# Nanobody designs against a GGDEF domain-containing protein from Erysipelotrichaceae

Target: MYDTIKSEHIHPTFVALGDIDDFKYINDHYGHMCGDYVLVSIATIIKDILFQSVGIVRWGGEEIVLLFEDEDVMMPKAMLEQIRQKIEAFDFNFDDQHIQVTMTFGLSAVLDDVDDAIQNADEHMYQGKRSGKNQIIS

Starting nanobody, numbered sequentially along the chain: QVQLVESGGGLVRPGGSLRLSCAASGSIFIFDVMGWYRQAPGKQRELVARIGLFGITDYADSVKGRFTISRDNAKNAVYLQMNSLKPEDTAVYYCNAKNYDGGLHEYWGQGTQVTVSS

Predicted complex (target, then binder):
């Protein structure tokens, strides 16, 4: 999955991985049509906040890989925090069922190899999942 | 009621400049995305430029290098500096704003005419 990022000739300075919290529960409890609605809604929020200025490299189900070309980590962190807050506050309404959804992100600088940065961001994201979800670990 | 009010349109010769402004009234929140769209007679409305809360911008290819979008979060306003104007830039320009608090909320202005003619 993530190996295809190398072929896109992007020179990122930061990588983030994001994952929808408790997405299996959403599918199991509300059904897959609701899960699909949640996915589309989140993708719309992310696309509108990030535009074309950030390489959205991969949606793999409930996971996303984001590439940044900013020189300072503060900008990627601010953008991810905006996304996190807007997802948390969004009223996911499917068939009169109101659902709160959150997302956890891991962020890593790209030092030498994008693959190493993706692995580091994944470890940060997993740490966030274990330590309470709905956060950004960098 | 949120209202977006555009200003700054008008008639200008090719090569000239105009600056569009759009201010929001009735809003207690800062928009996540603000932008400008345009519609020429007989054509579909198209994105011109948009700007996010932290200053990330997106431009249509046809205006890159000529137009600059900016925003003032304290005034809840968005601006479009249009330089090196061409006859094909003639259109009604619409202000757009989006917010994702509690759901998608999208707002449009009524438009301001820009005419580029010799």
């Amino acid at each position: 999955m993530y190996d295809t990022i190398k072929s896109e000739h992007i020179h990122p300075t930061f990588v983030a991985l994001g994952d929808i919290d408790d997405f299996k529960y959403i599918n199991d409890h509300y059904g897959h049509m609701c899960g699909d609605y949640v996915l589309v809604s989140i993708a719309t929020i992310i696309k509108d906040i990030l535009f074309q200025s950030v390489g959205i490299v991969r949606w793999g189900g409930e996971e996303i890989v984001l590439l940044f070309e900013d020189e300072d980590v503060m900008m990627p962190k601010a953008m991810l925090e905006q996304i996190r807050q807007k997802i948390e506050a969004f009223d996911f309404n499917f068939d009169d069922q109101h659902i709160q959804v959150t997302m956890t992100f891991g962020l890593s600088a790209v030092l030498d190899d994008v693959d190493d940065a993706i692995q580091n961001a994944d470890e940060h994201m997993y740490q966030g999942k274990r330590s309470g979800k709905n956060q950004i670990i960098s | 009621q949120v209202q977006l009010v555009e200003s700054g349109g008008g008639l200008v010769r090719p090569g000239g400049s105009l600056r569009l402004s759009c201010a929001a009234s009735g809003s207690i929140f800062i928009f996540d995305v603000m932008g400008w769209y345009r519609q020429a007679p007989g054509k579909q409305r198209e994105l011109v430029a948009r700007i996010g809360l932290f200053g990330i911008t997106d431009y249509a290819d046809s205006v890159k290098g000529r137009f600059t979008i900016s925003r003032d979060n304290a005034k809840n306003a968005v601006y479009l500096q249009m330089n090196s104007l061409k006859p094909e830039d003639t259109a009604v320009y619409y202000c757009n704003a989006k917010n994702y608090d509690g759901g998608l909320h999208e707002y449009w202005g009524q438009g301001t005419q820009v005419t580029v003619s010799s």

All structures and binding effects described here are computed, not measured.

## R50L, F54L and I56L

This mutant is predicted to bind far more weakly than the starting design. The CDR2 swaps remove a salt bridge to target D48 and alter side chains touching target F51, A78, M79 and Q82. The complex cannot be modelled reliably, and no single swap can be blamed.

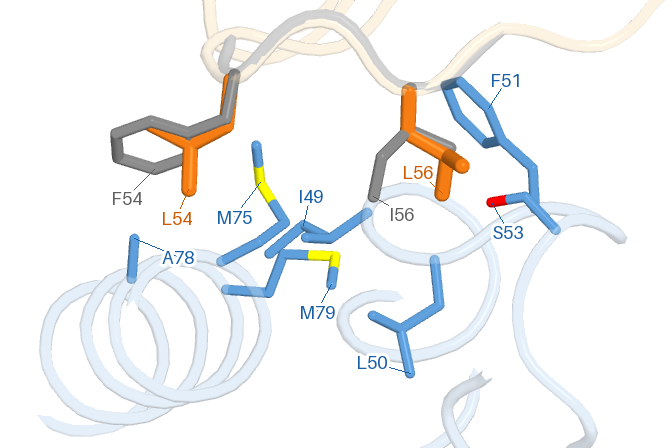
I56L and F54L overlaid on the earlier pose near target F51, A78 and M79, with old side chains gray, new ones orange and target residues blue. Throughout, dashed lines are the polar contacts of just the one model drawn; the text counts only contacts that most of the models share.

## G52N and G102S

The calculation favors this pair, which becomes the parent sequence, the design carrying subsequent swaps. Where glycine only grazed target F51, N52 rests against it and hydrogen-bonds to the target's I49 backbone. In CDR3, residue 102 moves its backbone hydrogen bond from target A89 to D91. Either change could explain the gain.

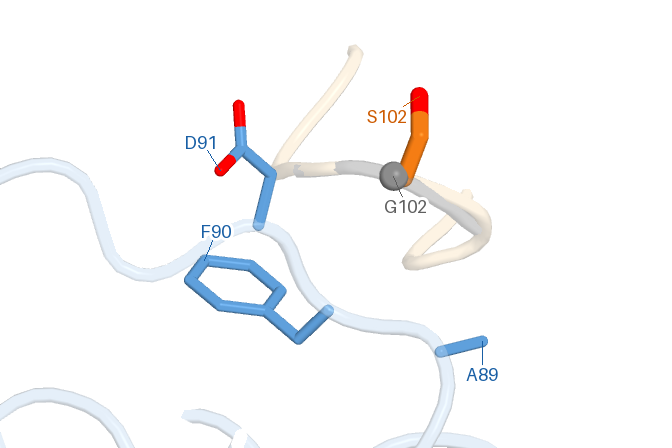
G102S beside target A89, F90 and D91.

## V33M and I56L

These swaps are computed to be unfavorable. In CDR1, M33 touches target F51 just as valine did, while L56 contacts target S53 instead of M79. Losing that hydrophobic partner may contribute.

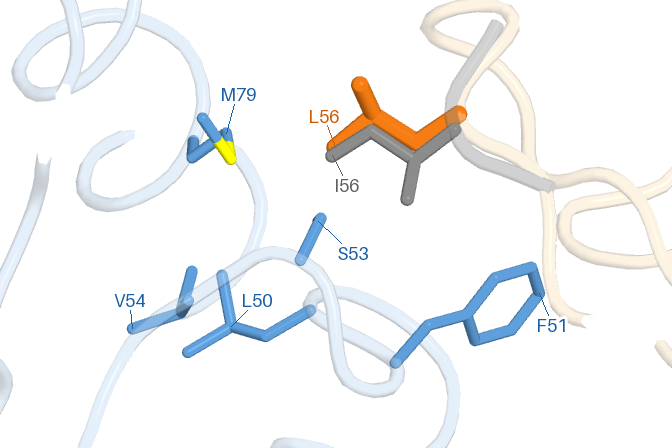
I56L near target F51, S53 and M79.

## D58L and Y100M

This combination is predicted to be strongly deleterious and yields no dependable complex. In the parent, D58 touches target F51, while Y100 lies against target I45, D48 and F90 and hydrogen-bonds to D48. Methionine lacks both ring and hydroxyl, a plausible cost, though D58L may share responsibility.

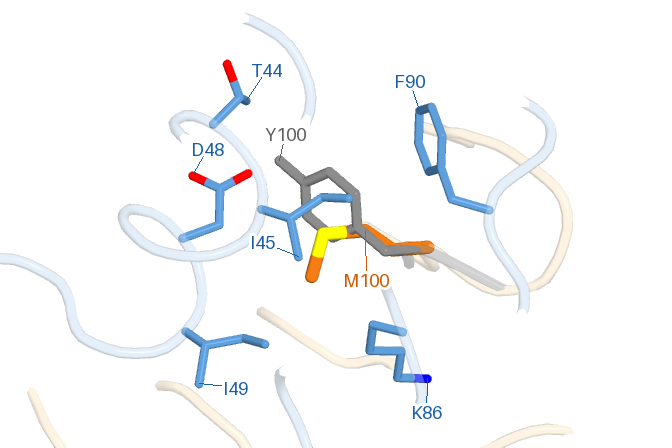
Y100M with target I45, D48 and F90.

## K98R and D101W

The mutant is predicted to bind more weakly. R98 preserves the salt bridge to target D48, but W101 trades a salt bridge to target K86 for a glancing contact. Hydrogen bonds from binder D32 to target Q82 and binder N99 to target K86 also disappear, suggesting a disturbed polar network.

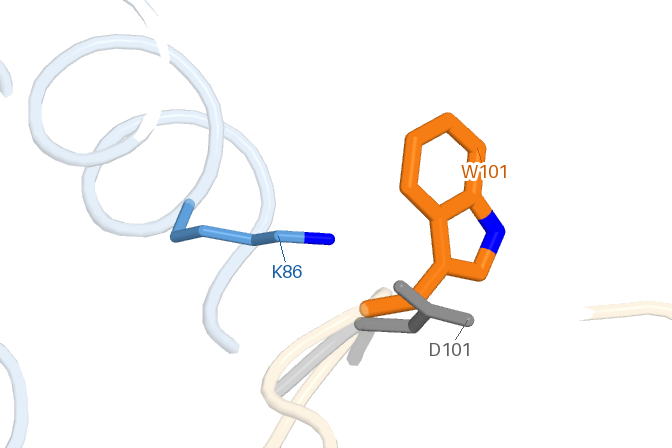
D101W beside target K86.

## R50G and Y100W

The calculation strongly disfavors these swaps and finds no convincing binding arrangement. Glycine removes the side chain that paired with target D48 and touched F51, while tryptophan puts a larger ring against target I45 and F90. This mutant alone cannot separate their effects.

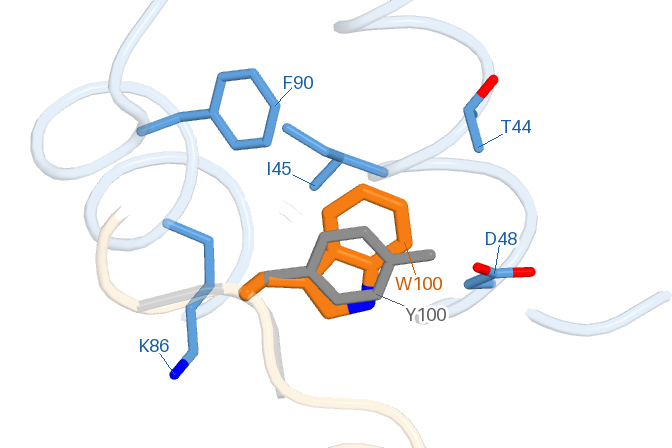
Y100W near target I45, D48 and F90.

## L53F

This CDR2 swap is predicted to be beneficial and joins the parent sequence. Phenylalanine, like leucine, only brushes target Q82, so the gain may be indirect. Binder D32 now touches target I49 and the Y100 backbone hydrogen-bonds to target K86, although binder D101 loses its salt bridge to that lysine.

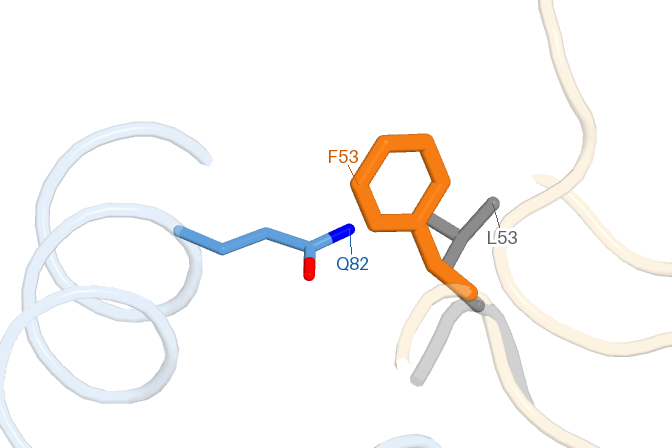
L53F beside target Q82.

## N52G, I56N and S102G

Together these are predicted to be neutral, leaving the parent sequence unchanged. G52 gives up the hydrogen bond to the target's I49 backbone, but N56 supplies one, adds another to target S53 and touches F51, apparently compensating. G102 retains the backbone bond to target D91, while binder R50 loses its salt bridge to target D48.

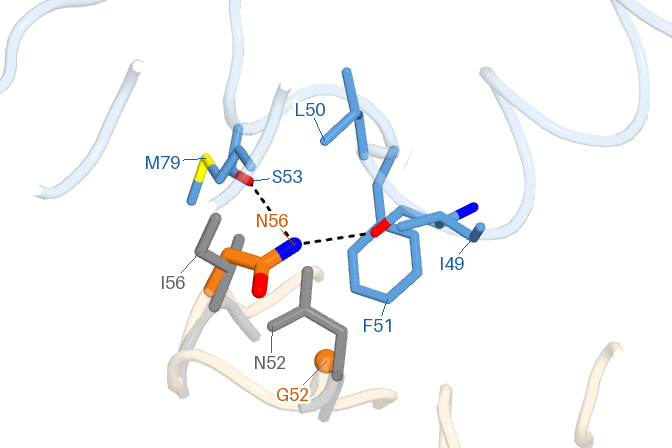
I56N and N52G near target I49, F51 and S53.

## N52V

Valine here is predicted to bind much more weakly, with no trustworthy model of the complex. Its side chain cannot hydrogen-bond to the target's I49 backbone, and this time no other swap offers a replacement. Its branched shape may also fit poorly beside target F51.

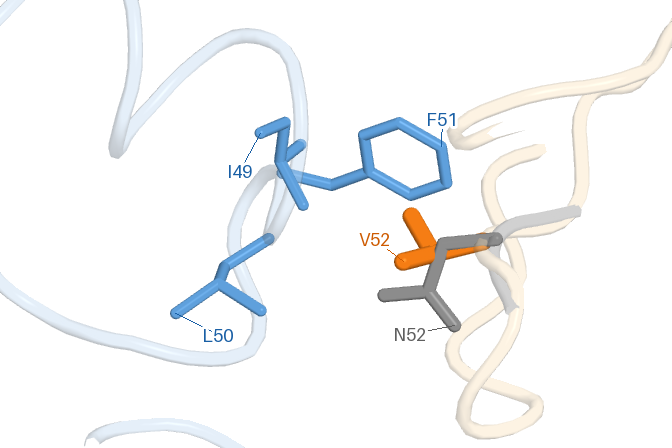
N52V overlaid on the earlier pose beside target I49 and F51.

## Y100W and L104D

The calculation rates this pair about level with the parent sequence, which stays. W100 keeps the hydrogen bond to target D48 and contacts with I45 and F90, reaching T44 but leaving I49. D104 makes no lasting target contact where leucine made only faint ones. Tryptophan thus seems tolerable, pointing to R50G as the likelier problem in the earlier pairing.

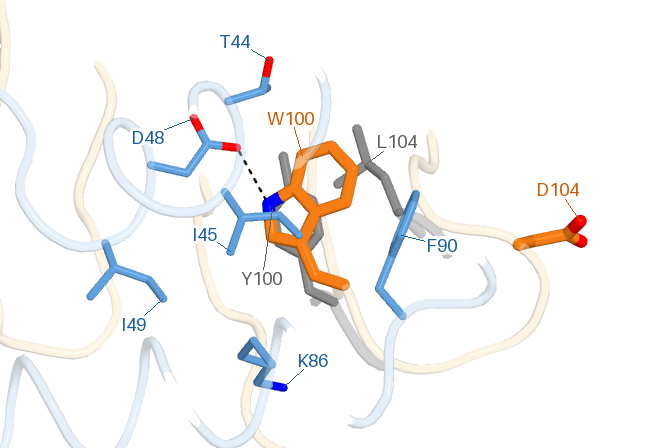
Y100W and L104D around target T44, I45, D48 and F90.

## I56R and S102G

This mutant is predicted to bind more tightly and becomes the parent sequence. R56 still lies along target S53 and M79, and its charged tip forms a salt bridge with target D70. Because G102 keeps the backbone bond to target D91, the new charge pair is the likelier source of the gain.

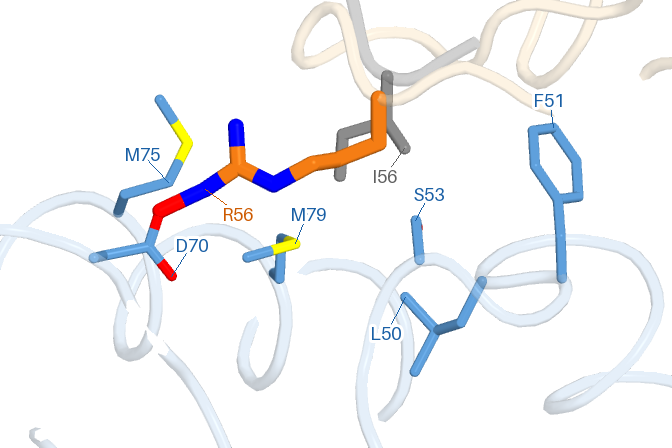
I56R with target S53, D70 and M79.

## I30S, N99R and G103V

The trio is computed to be favorable, and all three swaps are carried forward. The contacts do not explain why. Residue 30 has no persistent target partner before or after, V103 skims target F90 as glycine did, and R99 brings a positive charge near the similarly charged target K86.

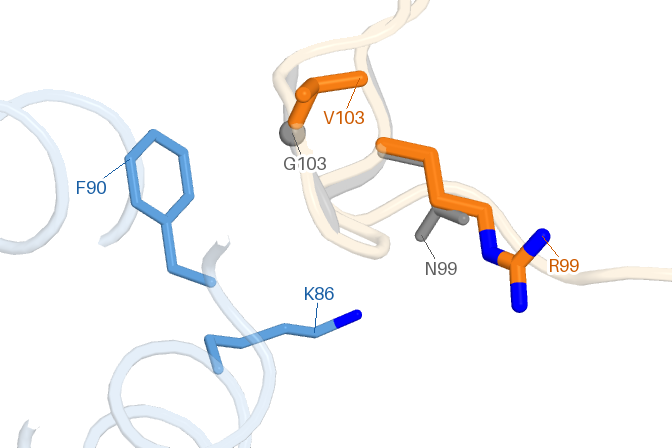
N99R and G103V near target K86 and F90.

## N52Y and G102D

These swaps are predicted to be highly deleterious, and no reliable complex emerges. Tyrosine replaces the small amide bonded to the target's I49 backbone and may be too bulky. Aspartate at 102 could also be repelled by target D91, its backbone partner in the parent.

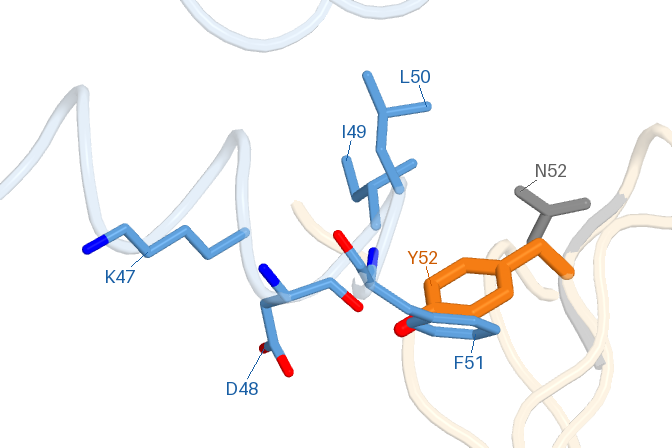
N52Y overlaid on the earlier pose near target D48, I49 and F51.

## Y100V

This single swap is disfavored by the calculation. Valine keeps contacts with target I49, K86 and F90 and the backbone hydrogen bond to K86, but loses I45 and both the packing and hydrogen bond with D48. The site appears to need a large ring bearing a hydrogen-bond donor.

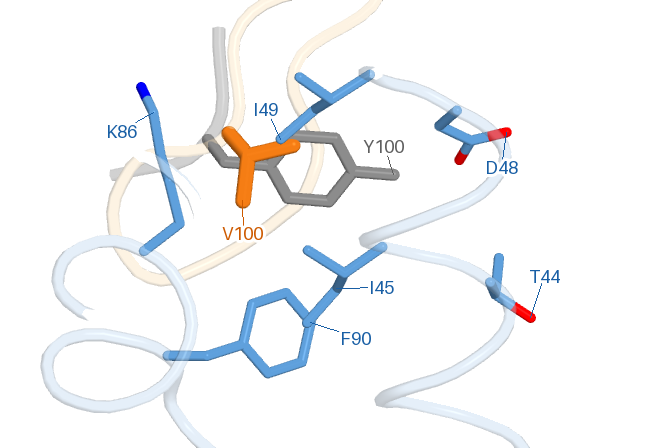
Y100V among target I45, D48, I49, K86 and F90.

## D58E and L104I

Weaker binding is predicted for this pair. E58 adds target Q52 to its F51 contact, and I104 settles against target F90, yet binder K98 stops packing against target D48. The added contacts bring no net benefit, and the cause of the decline is unclear.

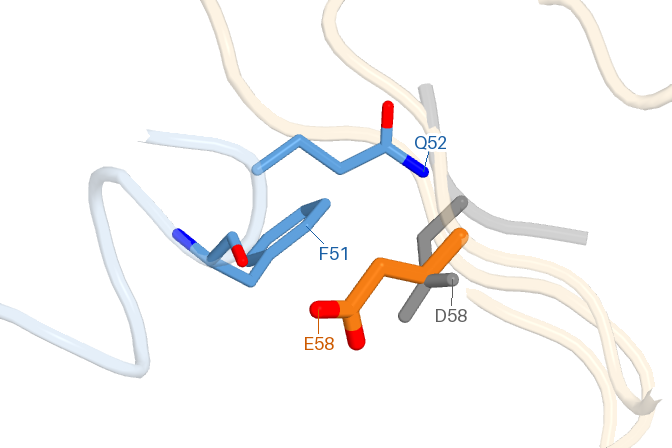
D58E beside target F51 and Q52.

## D32L and R99K

This mutant is computed to be very unfavorable. D32 in CDR1 hydrogen-bonded to target Q82 and formed a salt bridge with K86; leucine can do neither and lies against target D48 and I49 instead. K99 has no consistent target contact. The lost polar anchor is the probable cause, though D32L is not tested alone.

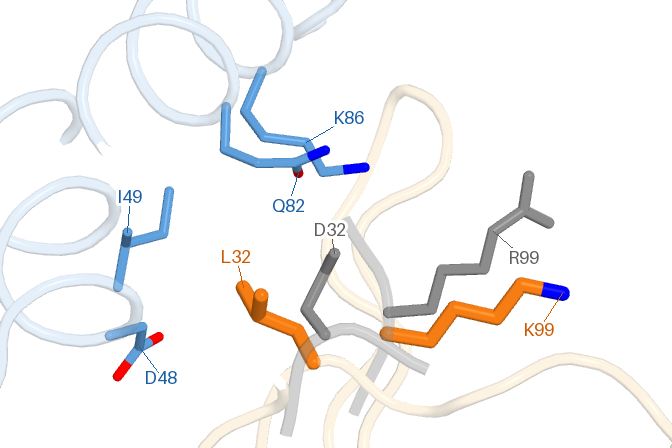
D32L and R99K with target D48, I49, Q82 and K86.

## I51Q, R56V and K98H

The predicted effect is neutral, so the parent sequence is retained. V56 exchanges the salt bridge to target D70 for hydrophobic contact with target F51 and M79. H98 touches target D48 without a salt bridge, and residue 51 remains marginal to the interface. Better packing may offset the lost charge pairs.

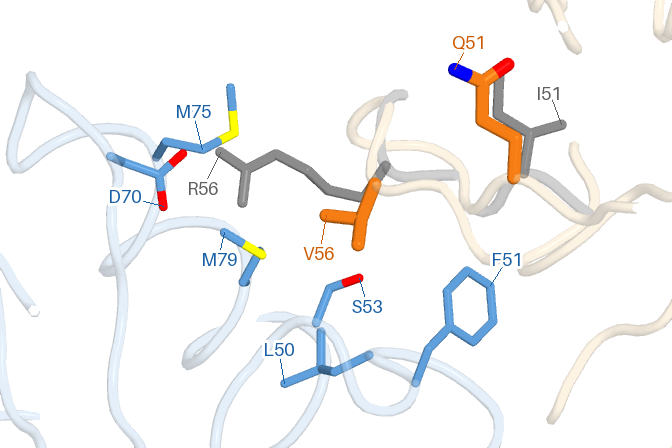
R56V and I51Q near target F51, D70 and M79.

## R50Y

Tyrosine at 50 is predicted to bind far more weakly. It touches target F51 as arginine does, while binder K98 loses its packing against target D48. R50 no longer forms a salt bridge in this parent, so the contacts hardly explain so large a drop. Its positive charge near the acidic target D48 may still matter.

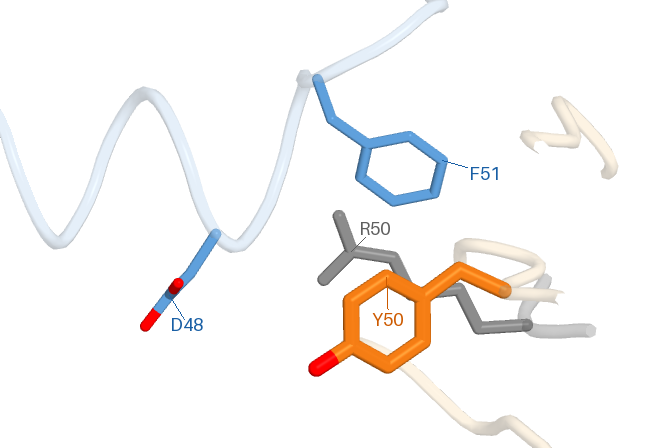
R50Y beside target D48 and F51.

## The final design and what the target wants

The best design carries I30S, G52N, L53F, I56R, N99R and G103V. It is predicted to bind far more tightly than the start, with a confidently modelled interface.

Final sequence: QVQLVESGGGLVRPGGSLRLSCAASGSIFSFDVMGWYRQAPGKQRELVARINFFGRTDYADSVKGRFTISRDNAKNAVYLQMNSLKPEDTAVYYCNAKRYDGVLHEYWGQGTQVTVSS

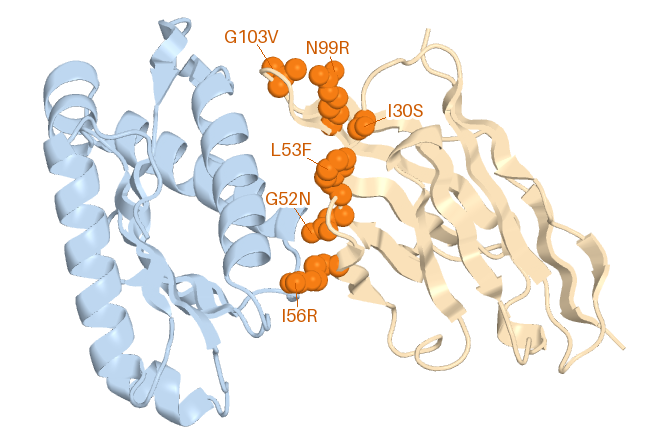
The final complex, with the target pale blue, the nanobody pale orange and side chains differing from the start as orange spheres.

The predictions favor aromatic packing surrounded by specific polar contacts. Binder position 100 suits a large hydrogen-bonding ring, tyrosine or apparently tryptophan, against target I45, D48 and F90. Binder F54 covers target M75, A78, M79 and Q82, though its contribution is never isolated. Binder V33, R50, N52 and D58 gather around target F51, and phenylalanine is preferred to leucine at binder position 53.

Among the polar contacts, the calculations favor an asparagine bonding to the target's I49 backbone, from binder position 52 or possibly 56, and an aspartate at 32 facing target Q82 and K86. Binder R56 and K98 pair with target D70 and D48, but both appear replaceable in combination. Glycine or serine at binder 102 supports the backbone bond to target D91.

The predictions argue against replacing binder R50, shrinking Y100, or putting hydrophobic side chains at binder positions 32 and 52.